# A nanobody against a MazG-like domain

The target is a MazG-like NTP pyrophosphohydrolase domain protein from Candidatus Woesearchaeota. Its binding site is largely helical and mixes charged side chains with nonpolar ones.

Target sequence: MKHVFESLYELQKKNLQYSAWAKQTSLKQRVEELQSEVAEVMEEVENEQWDKFGDEMGDVFWDCLGVMAKAEQEGHFDSKKVLEHIYQKFTERKPYLLEERHADRDEEKELWHTVKAKQKERALNLR

Starting nanobody: QVQLQESGGGLVQAGGSLRLSCAASGNTDDVLLYGWYRQAPGKEREFVAAIYRDGGTHYADSVKGRFTISRDNAKNTVYLQMNSLKPEDTAVYYCASNIKDYWGQGTQVTVSS

Predicted complex (target, then binder):
């Protein structure tokens, strides 16, 4: 699994290097393509078309990686740092995942709001 | 790849203390958090404590207030200070990178009553 995720991102970087479409397509257009794929997934959920669901989710994920690769190429962020930040953000908000234990809805809501507030305060203090 | 080596386990009387160490080597820049887990005989492995790259910590309720996780970035070493030990703390203690990506071999902690 881990190698497939990494390989897909590296493939998107090759896409930017070798594909005329990928080189010519703007970041905005890439986001618009992603939006279209999400709309297709929503239609399949609403119509309970589970036989197509896996392929469409794959396309959504591919388009997400494409947006990230394009944005990184344009210098807007470092994708490794973005992903590291998200990992820490959500493991802090969801500590029951570290513990591999169940949490009820009340605990989930409390942790989310409390930790999010602490994360915002921490970010302001580093500025 | 990250290699992890635990040390500092042993036999201790209830109420006593031990300090576990976890020496990390390899691609340690890719480690976002270190964790301690433990496994008693015949039981599933359970979470004990975690420490993030920025020094933030999280503890299981069963050890909160008694155990302290810390790290020395210069030595690439993570520590677990275990105070007020109880027989229920008897287990093999494992150091892990991220949630469960890489594991050490474990160190035995035995708390006699």
């Amino acid at each position: 699994m881990k190698h497939v995720f990494e390989s897909l991102y590296e493939l998107q970087k090759k896409n930017l290097q070798y594909s005329a479409w990928a080189k010519q397509t703007s970041l905005k257009q890439r986001v618009e393509e992603l939006q279209s794929e999400v709309a297709e997934v929503m239609e399949e959920v609403e119509n309970e078309q589970w036989d197509k669901f896996g392929d469409e989710m794959g396309d959504v994920f591919w388009d997400c990686l494409g947006v990230m690769a394009k944005a990184e190429q344009e210098g807007h962020f470092d994708s490794k740092k973005v992903l590291e930040h998200i990992y820490q953000k959500f493991t802090e908000r969801k500590p029951y995942l570290l513990e591999e234990r169940h949490a009820d809805r009340d605990e989930e809501k409390e942790l989310w709001h409390t930790v999010k507030a602490k994360q915002k305060e921490r970010a302001l203090n580093l500025r | 790849q990250v290699q992890l080596q635990e040390s500092g386990g042993g036999l201790v009387q209830a109420g006593g203390s031990l300090r576990l160490s976890c020496a990390a080597s390899g691609n340690t820049d890719d480690v976002l958090l270190y964790g301690w887990y433990r496994q008693a005989p015949g039981k599933e492995r359970e979470f004990v404590a975690a420490i993030y790259r920025d020094g933030g910590t999280h503890y299981a309720d069963s050890v909160k207030g008694r155990f302290t996780i810390s790290r020395d970035n210069a030595k690439n070493t993570v520590y677990l200070q275990m105070n007020s030990l109880k027989p229920e703390d008897t287990a093999v203690y494992y150091c892990a990178s991220n949630i469960k990506d890489y594991w050490g071999q474990g160190t035995q902690v035995t708390v006699s009553s």

Residues are numbered sequentially along each chain, not by an antibody scheme. All structures and outcomes here were computed, and none was measured. Each variant was made from, and compared with, the working design, meaning the best so far. Mutations always refer to the nanobody.

## Polar contacts and the CDR2 loop

The first variant combined D54Y and N98Y. Asp54 in CDR2 had hydrogen-bonded to target Gln88 while lying near the like-charged Glu92, and Asn98 in CDR3 had grazed target Tyr87. The pair was predicted to weaken binding and was dropped. No reliable pose emerged, though two bulky rings may have been hard to accommodate.

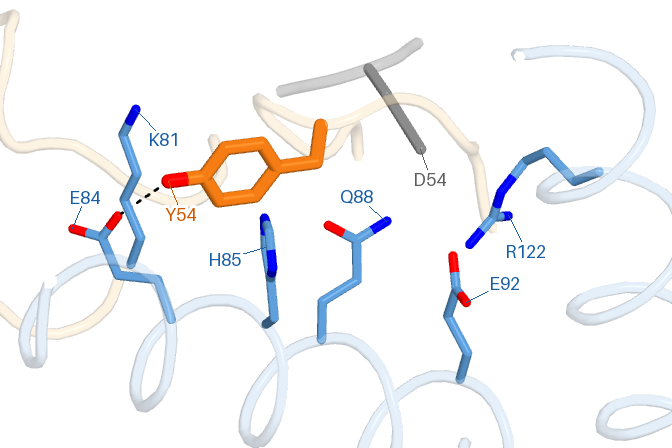
D54Y near target Glu84, Gln88, Glu92 and Arg122, with the old side chain gray, the new one orange and target residues blue. These views use one predicted model apiece and draw its polar contacts as dashes; the discussion ignores those that don't recur across predictions.

D29R and D30K reversed two charges in CDR1, where Asp29 had brushed target Glu84 and Asp30 had formed a salt bridge with target Lys80. Predicted affinity decreased sharply. The variant could not be placed with confidence, but positive charges near Lys80 plausibly turned attraction into repulsion.

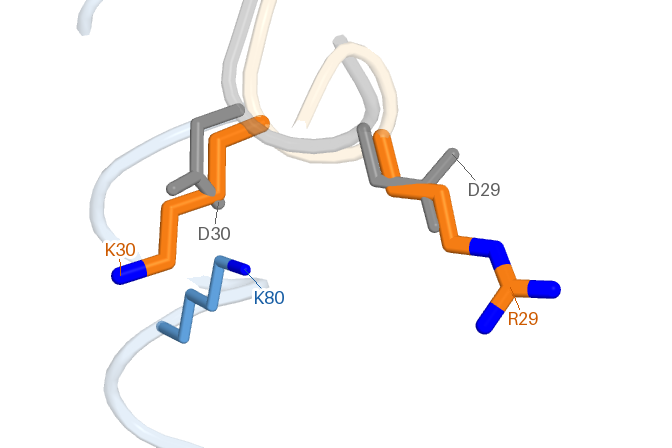
D30K and D29R near target Lys80, with the variant laid onto the earlier design's pose.

G56I added a side chain in CDR2, where glycine had made no lasting target contact. It was predicted to strengthen binding and entered the working design. Ile56 packed against target Arg122, although the nanobody's His58 lost its packing on target Leu98. An arginine's stem is nonpolar, and covering it probably extended the interface.

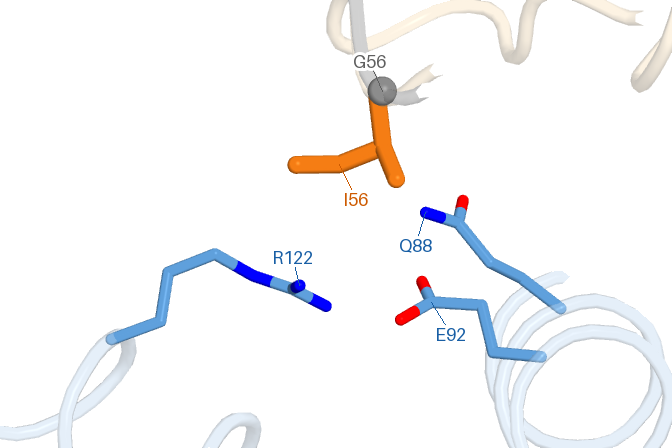
G56I with target Gln88, Glu92 and Arg122.

## CDR1 beside Glu84 and Tyr87

L32V and K100N came next. Leu32 had packed on target Glu84 and Tyr87, and Lys100 had packed and formed a salt bridge with target Glu100. The variant was predicted to bind more tightly, and both mutations were carried forward.

Val32 kept leucine's partners and added target Gln88. Asn100 only skimmed target Glu100, which now paired with the nanobody's framework Arg45. The Asp29 backbone gained a hydrogen bond to target Lys80, and Leu33 packed on target Thr91. This comparison alone could not divide the credit.

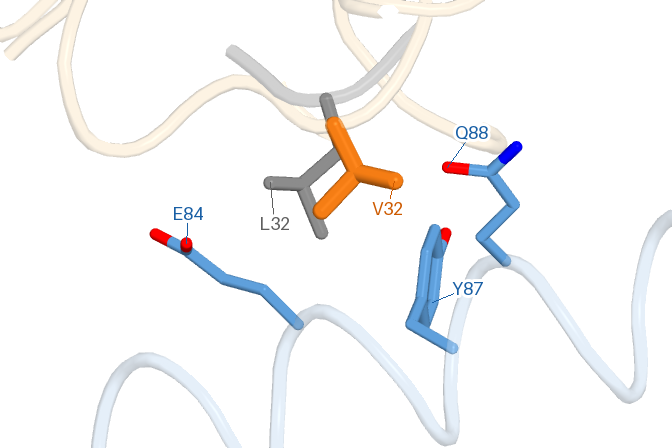
L32V with target Glu84, Tyr87 and Gln88.

V32L alone restored leucine where valine had touched target Glu84, Tyr87 and Gln88. Predicted affinity decreased, so valine stayed. The contacts with target Gln88, Lys80 and Thr91 just described all disappeared, suggesting that the shorter side chain let CDR1 settle more closely against the helix.

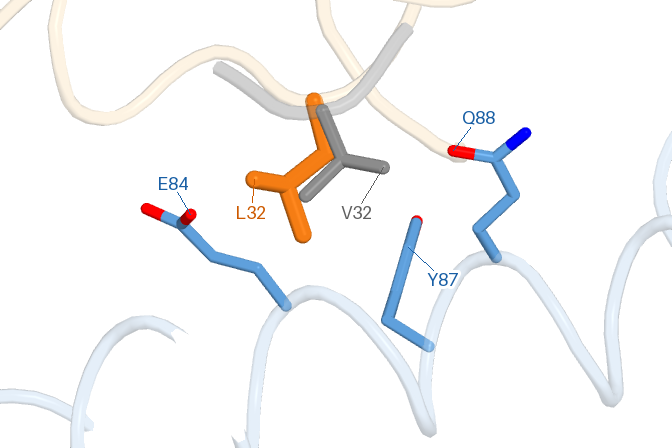
V32L with target Glu84, Tyr87 and Gln88.

## CDR2 and its flanking loops

Y52I and H58L replaced two polar rings with aliphatic side chains. Tyr52 had packed on target Gln88 and Glu92 and hydrogen-bonded to Thr91 and the Glu92 backbone. His58 had rested on target Pro95 and hydrogen-bonded to target Glu99. The mutations were predicted to destabilize the complex severely, and no dependable pose remained. Neither new side chain can form hydrogen bonds, a likely part of the cost.

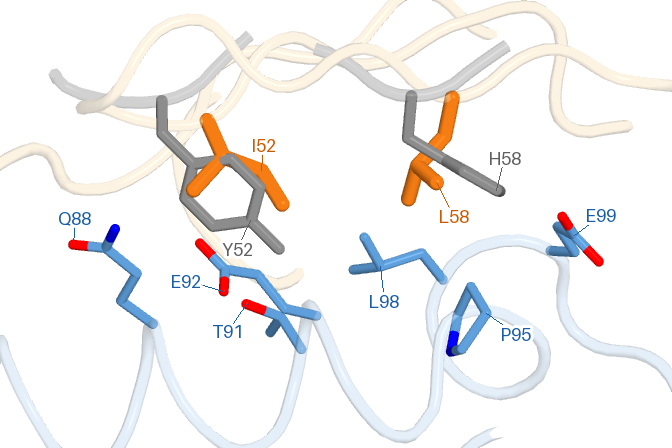
Y52I and H58L with target Gln88, Thr91, Glu92, Pro95 and Glu99.

D30N and D54P removed two carboxylates. Asp30 had paired with target Lys80 and Asp54 had bonded to target Gln88, though they lay near the target's acidic Glu84 and Glu92, respectively. This variant was predicted to bind far more weakly and had no trustworthy pose. Any relief of repulsion was presumably outweighed by lost polar contacts or by proline's constraint on the loop.

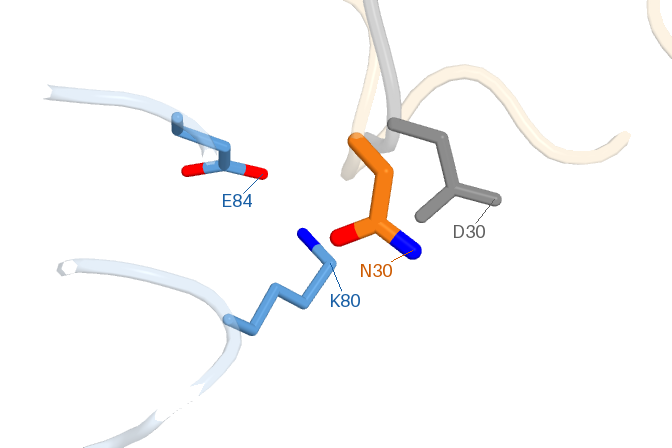
D30N near target Lys80 and Glu84, with the variant laid onto the earlier design's pose.

T28I, V32L and Y34F all lay in CDR1. Of the old residues, only Val32 had steadily touched the target, at Glu84, Tyr87 and Gln88. The combination was predicted to be deleterious. Ile28 and Phe34 found no partners, the losses seen with V32L alone recurred, and Asn98 left target Tyr87. The leucine could explain much of the result.

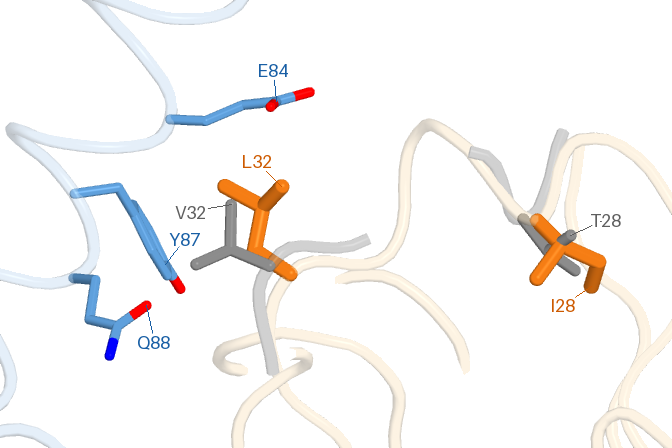
V32L and T28I, with target Glu84, Tyr87 and Gln88.

## Around Tyr87 and Pro95

N98W enlarged a CDR3 residue that now packed on target Tyr87. It was predicted to weaken binding. Trp98 kept that contact, and the nanobody's Leu33 and Ile99 joined it, but Val32 lost target Tyr87 and Gln88, and the Asp29 backbone bond broke. The large ring probably displaced CDR1.

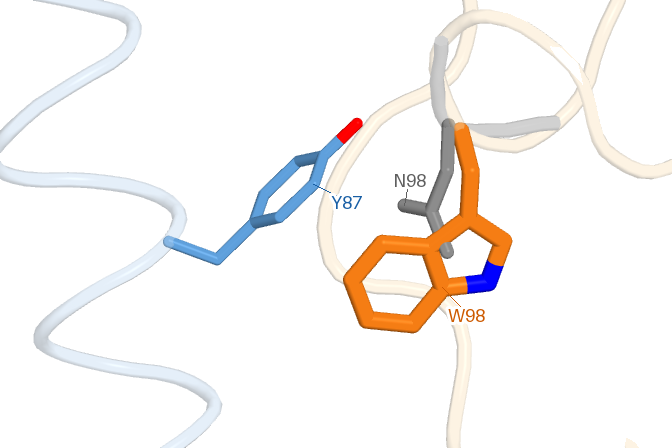
N98W beside target Tyr87.

V32L was then paired with I99E. Val32 had contacted target Glu84, Tyr87 and Gln88, while Ile99 had packed on target Leu97 and Leu98 and made a backbone hydrogen bond to Tyr87. Predicted affinity decreased. The new Glu99 instead made a backbone bond to target Lys2, and Leu33 moved from target Thr91 to Tyr87. This apparently did not repay the lost nonpolar packing and the usual CDR1 losses.

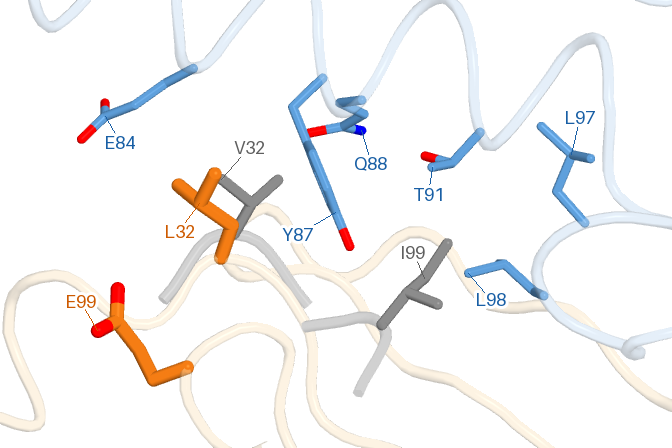
V32L and I99E with target Glu84, Tyr87, Gln88, Leu97 and Leu98.

Another variant carried L33T, Y52S and H58R. Leu33 had packed on target Thr91 and Leu98, Tyr52 had engaged Gln88, Thr91 and Glu92, and His58 had met Pro95 and Glu99. Together they were predicted to be strongly deleterious, and the pose became uncertain. Serine and threonine were probably too short to preserve the packing, though no mutation could be singled out.

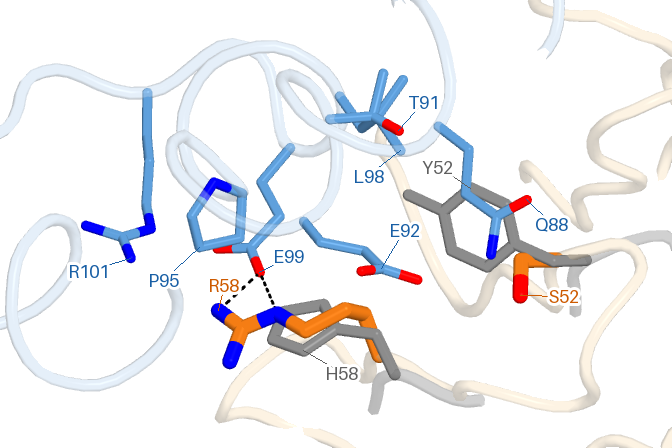
H58R and Y52S with target Gln88, Thr91, Glu92, Pro95 and Glu99.

V32L and N98L changed two residues that had both packed on target Tyr87, with Val32 also reaching Glu84 and Gln88. The pair was predicted to be neutral and was not kept. The nanobody's Leu98 lightly touched target Tyr87 and Leu98, and Ile99 gained packing on Tyr87. The CDR1 losses returned, and Tyr52 lost its bond to the target Glu92 backbone. Since V32L alone had been unfavorable, N98L seemed to compensate.

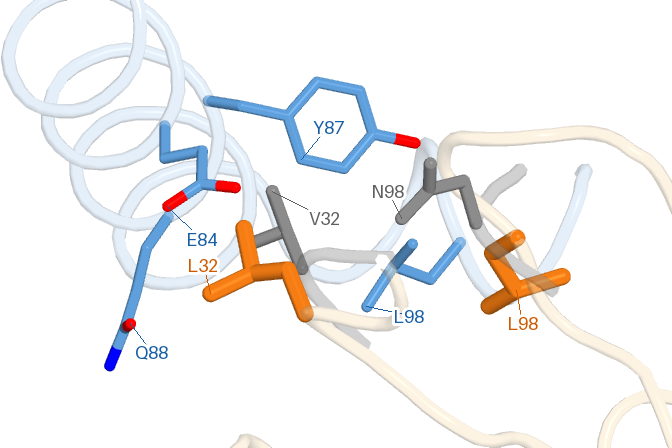
V32L and N98L with target Glu84, Tyr87, Gln88 and Leu98.

## The Glu92 and Arg122 patch

Y52K, D54T and I56V altered CDR2, where Tyr52 had contacted target Gln88, Thr91 and Glu92, Asp54 had bonded to Gln88, and Ile56 had covered Arg122. Predicted affinity decreased greatly, and no convincing pose was found. Lysine might suit an acidic surface, but it probably could not replace tyrosine's flat ring and hydroxyl, particularly with both neighbors changed.

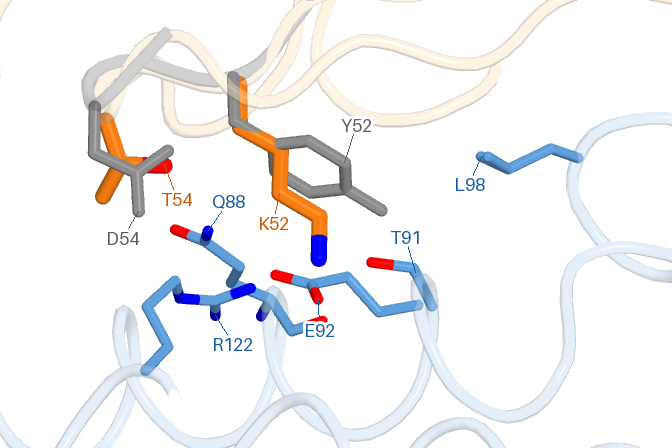
Y52K and D54T near target Gln88, Thr91, Glu92 and Arg122, with the variant laid onto the earlier design's pose.

I56E and N98D introduced acids where Ile56 had packed on target Arg122 and Asn98 on target Tyr87. The variant was predicted to bind much more weakly. Glu56 formed a salt bridge with Arg122 but also lay near target Glu92. Asp98 stayed on Tyr87, while Ile99 lost target Leu97 and the Asp29 backbone bond broke. Repulsion and the cost of burying charge may have outweighed the new ion pair.

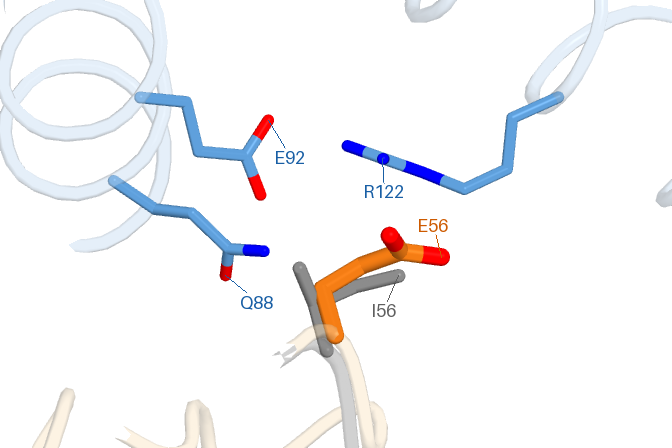
I56E with target Gln88, Glu92 and Arg122.

## CDR3 and the adjoining loops

V32L, N98L and I99E were then combined. All three old residues had contacted target Tyr87, with Val32 also touching Glu84 and Gln88, and Ile99 packing on target Leu97 and Leu98. The combination was predicted to stabilize the complex and became the working design.

The nanobody's Leu98 now made the backbone hydrogen bond to target Tyr87, and its Glu99 packed on that ring. The Asn100 backbone bonded to target Lys2 and Ile56 reached target Glu92, although the familiar CDR1 contacts were again lost. With V32L, neither N98L nor I99E alone had improved on the working design, so the two probably cooperated to reposition CDR3.

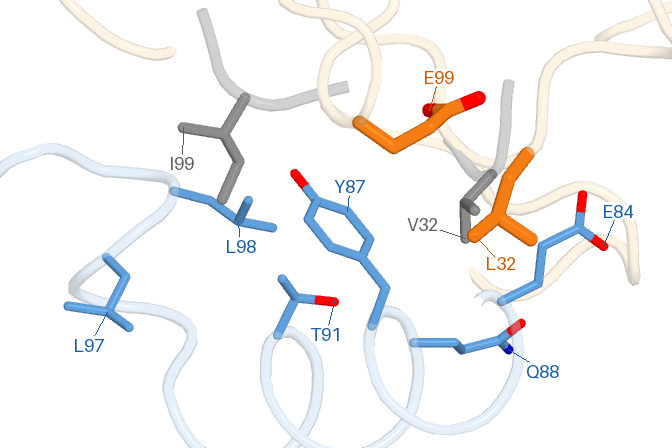
V32L and I99E with target Glu84, Tyr87, Gln88, Leu97 and Leu98.

L32G, Y52H and I56V shrank three side chains. Leu32 had packed on target Glu84 and Tyr87, Tyr52 had engaged Gln88, Thr91 and Glu92, and Ile56 had spanned Glu92 and Arg122. These mutations were predicted to weaken binding greatly. Gly32 merely brushed Glu84, His52 kept only Gln88, and Val56 only Glu92. His58 shifted from target Pro95 and Glu99 to target Glu92 and Leu98, and the nanobody's Glu99 approached the like-charged target Glu84. The smaller residues probably let the interface slip.

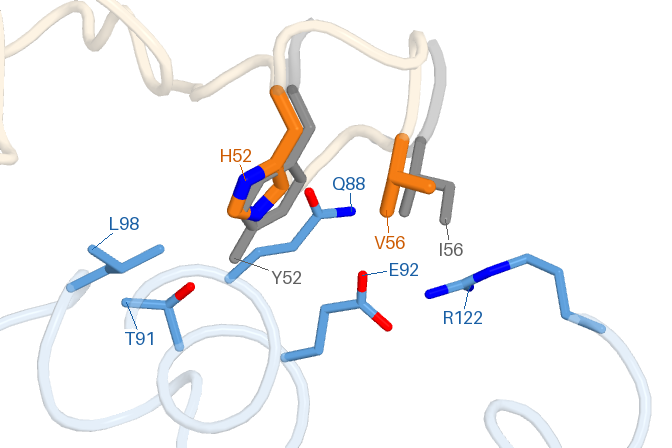
Y52H and I56V with target Gln88, Thr91, Glu92 and Arg122.

L98K and D101T changed CDR3, where Leu98 had made its backbone bond to target Tyr87 and Asp101 had grazed target Lys2. The pair was predicted to destabilize the complex markedly. Lys98 made no steady contact, and Thr101 remained marginal. The bonds from Asn100 to target Lys2 and from Tyr52 to the target Glu92 backbone disappeared. A charge at position 98 may have unsettled the loop, though it was not tested alone.

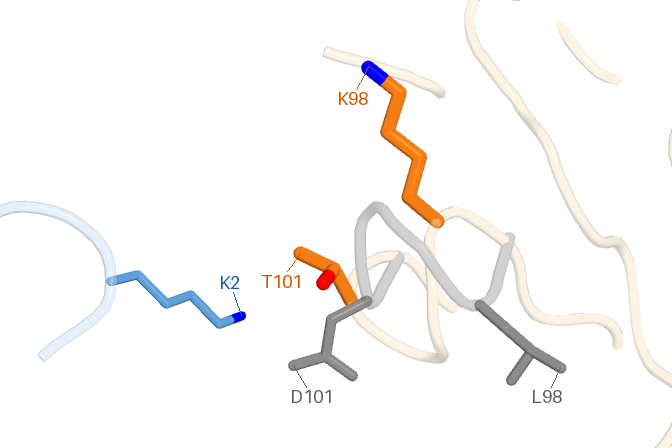
L98K and D101T near target Lys2, with the old binder laid onto the new pose.

## What the target asks of a binder

The best design overall carried G56I, N98L, I99E and K100N, with position 32 back at leucine. It was predicted to bind far more tightly than the starting nanobody, with a confidently modelled interface.

Final sequence: QVQLQESGGGLVQAGGSLRLSCAASGNTDDVLLYGWYRQAPGKEREFVAAIYRDGITHYADSVKGRFTISRDNAKNTVYLQMNSLKPEDTAVYYCASLENDYWGQGTQVTVSS

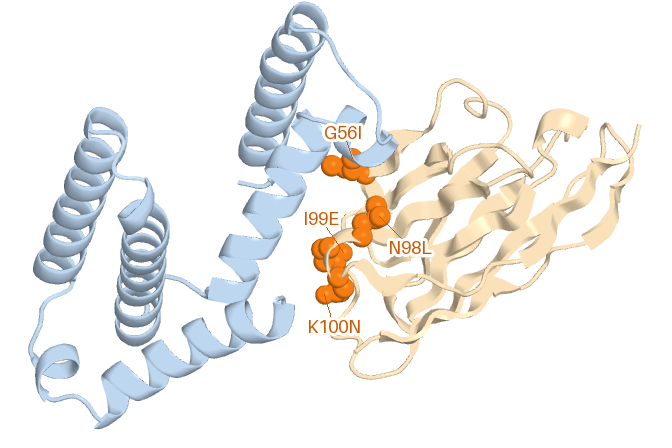
The final complex, with the target pale blue, the nanobody pale orange and side chains that differ from the start shown as orange spheres.

The predictions favor a CDR2 with Tyr52 packing and hydrogen-bonding across target Gln88, Thr91 and Glu92, and a nonpolar Ile56 covering Glu92 and Arg122. Around these, Arg53 paired with target Glu84, Asp54 bonded to Gln88, and His58 met Pro95 and Glu99. Every variant that replaced Tyr52, Asp54 or His58 was predicted to bind more weakly, though each carried other mutations too.

Around target Tyr87, the predictions favor medium aliphatic residues at nanobody positions 32, 33 and 98. Valine outperformed leucine at 32 with the earlier CDR3 and was not tested with the final one. Glu99 was favored only alongside Leu98, and Asn100 offered a backbone bond to target Lys2. In the framework, Tyr37 and Phe47 met target Leu98, and Arg45 paired with target Glu100.

The predictions argue against large rings or charges at position 98, an acid at 56, positive charges at 29 and 30, and shrinking several central side chains at once. A new salt bridge appeared less valuable here than loops that fitted together against the target.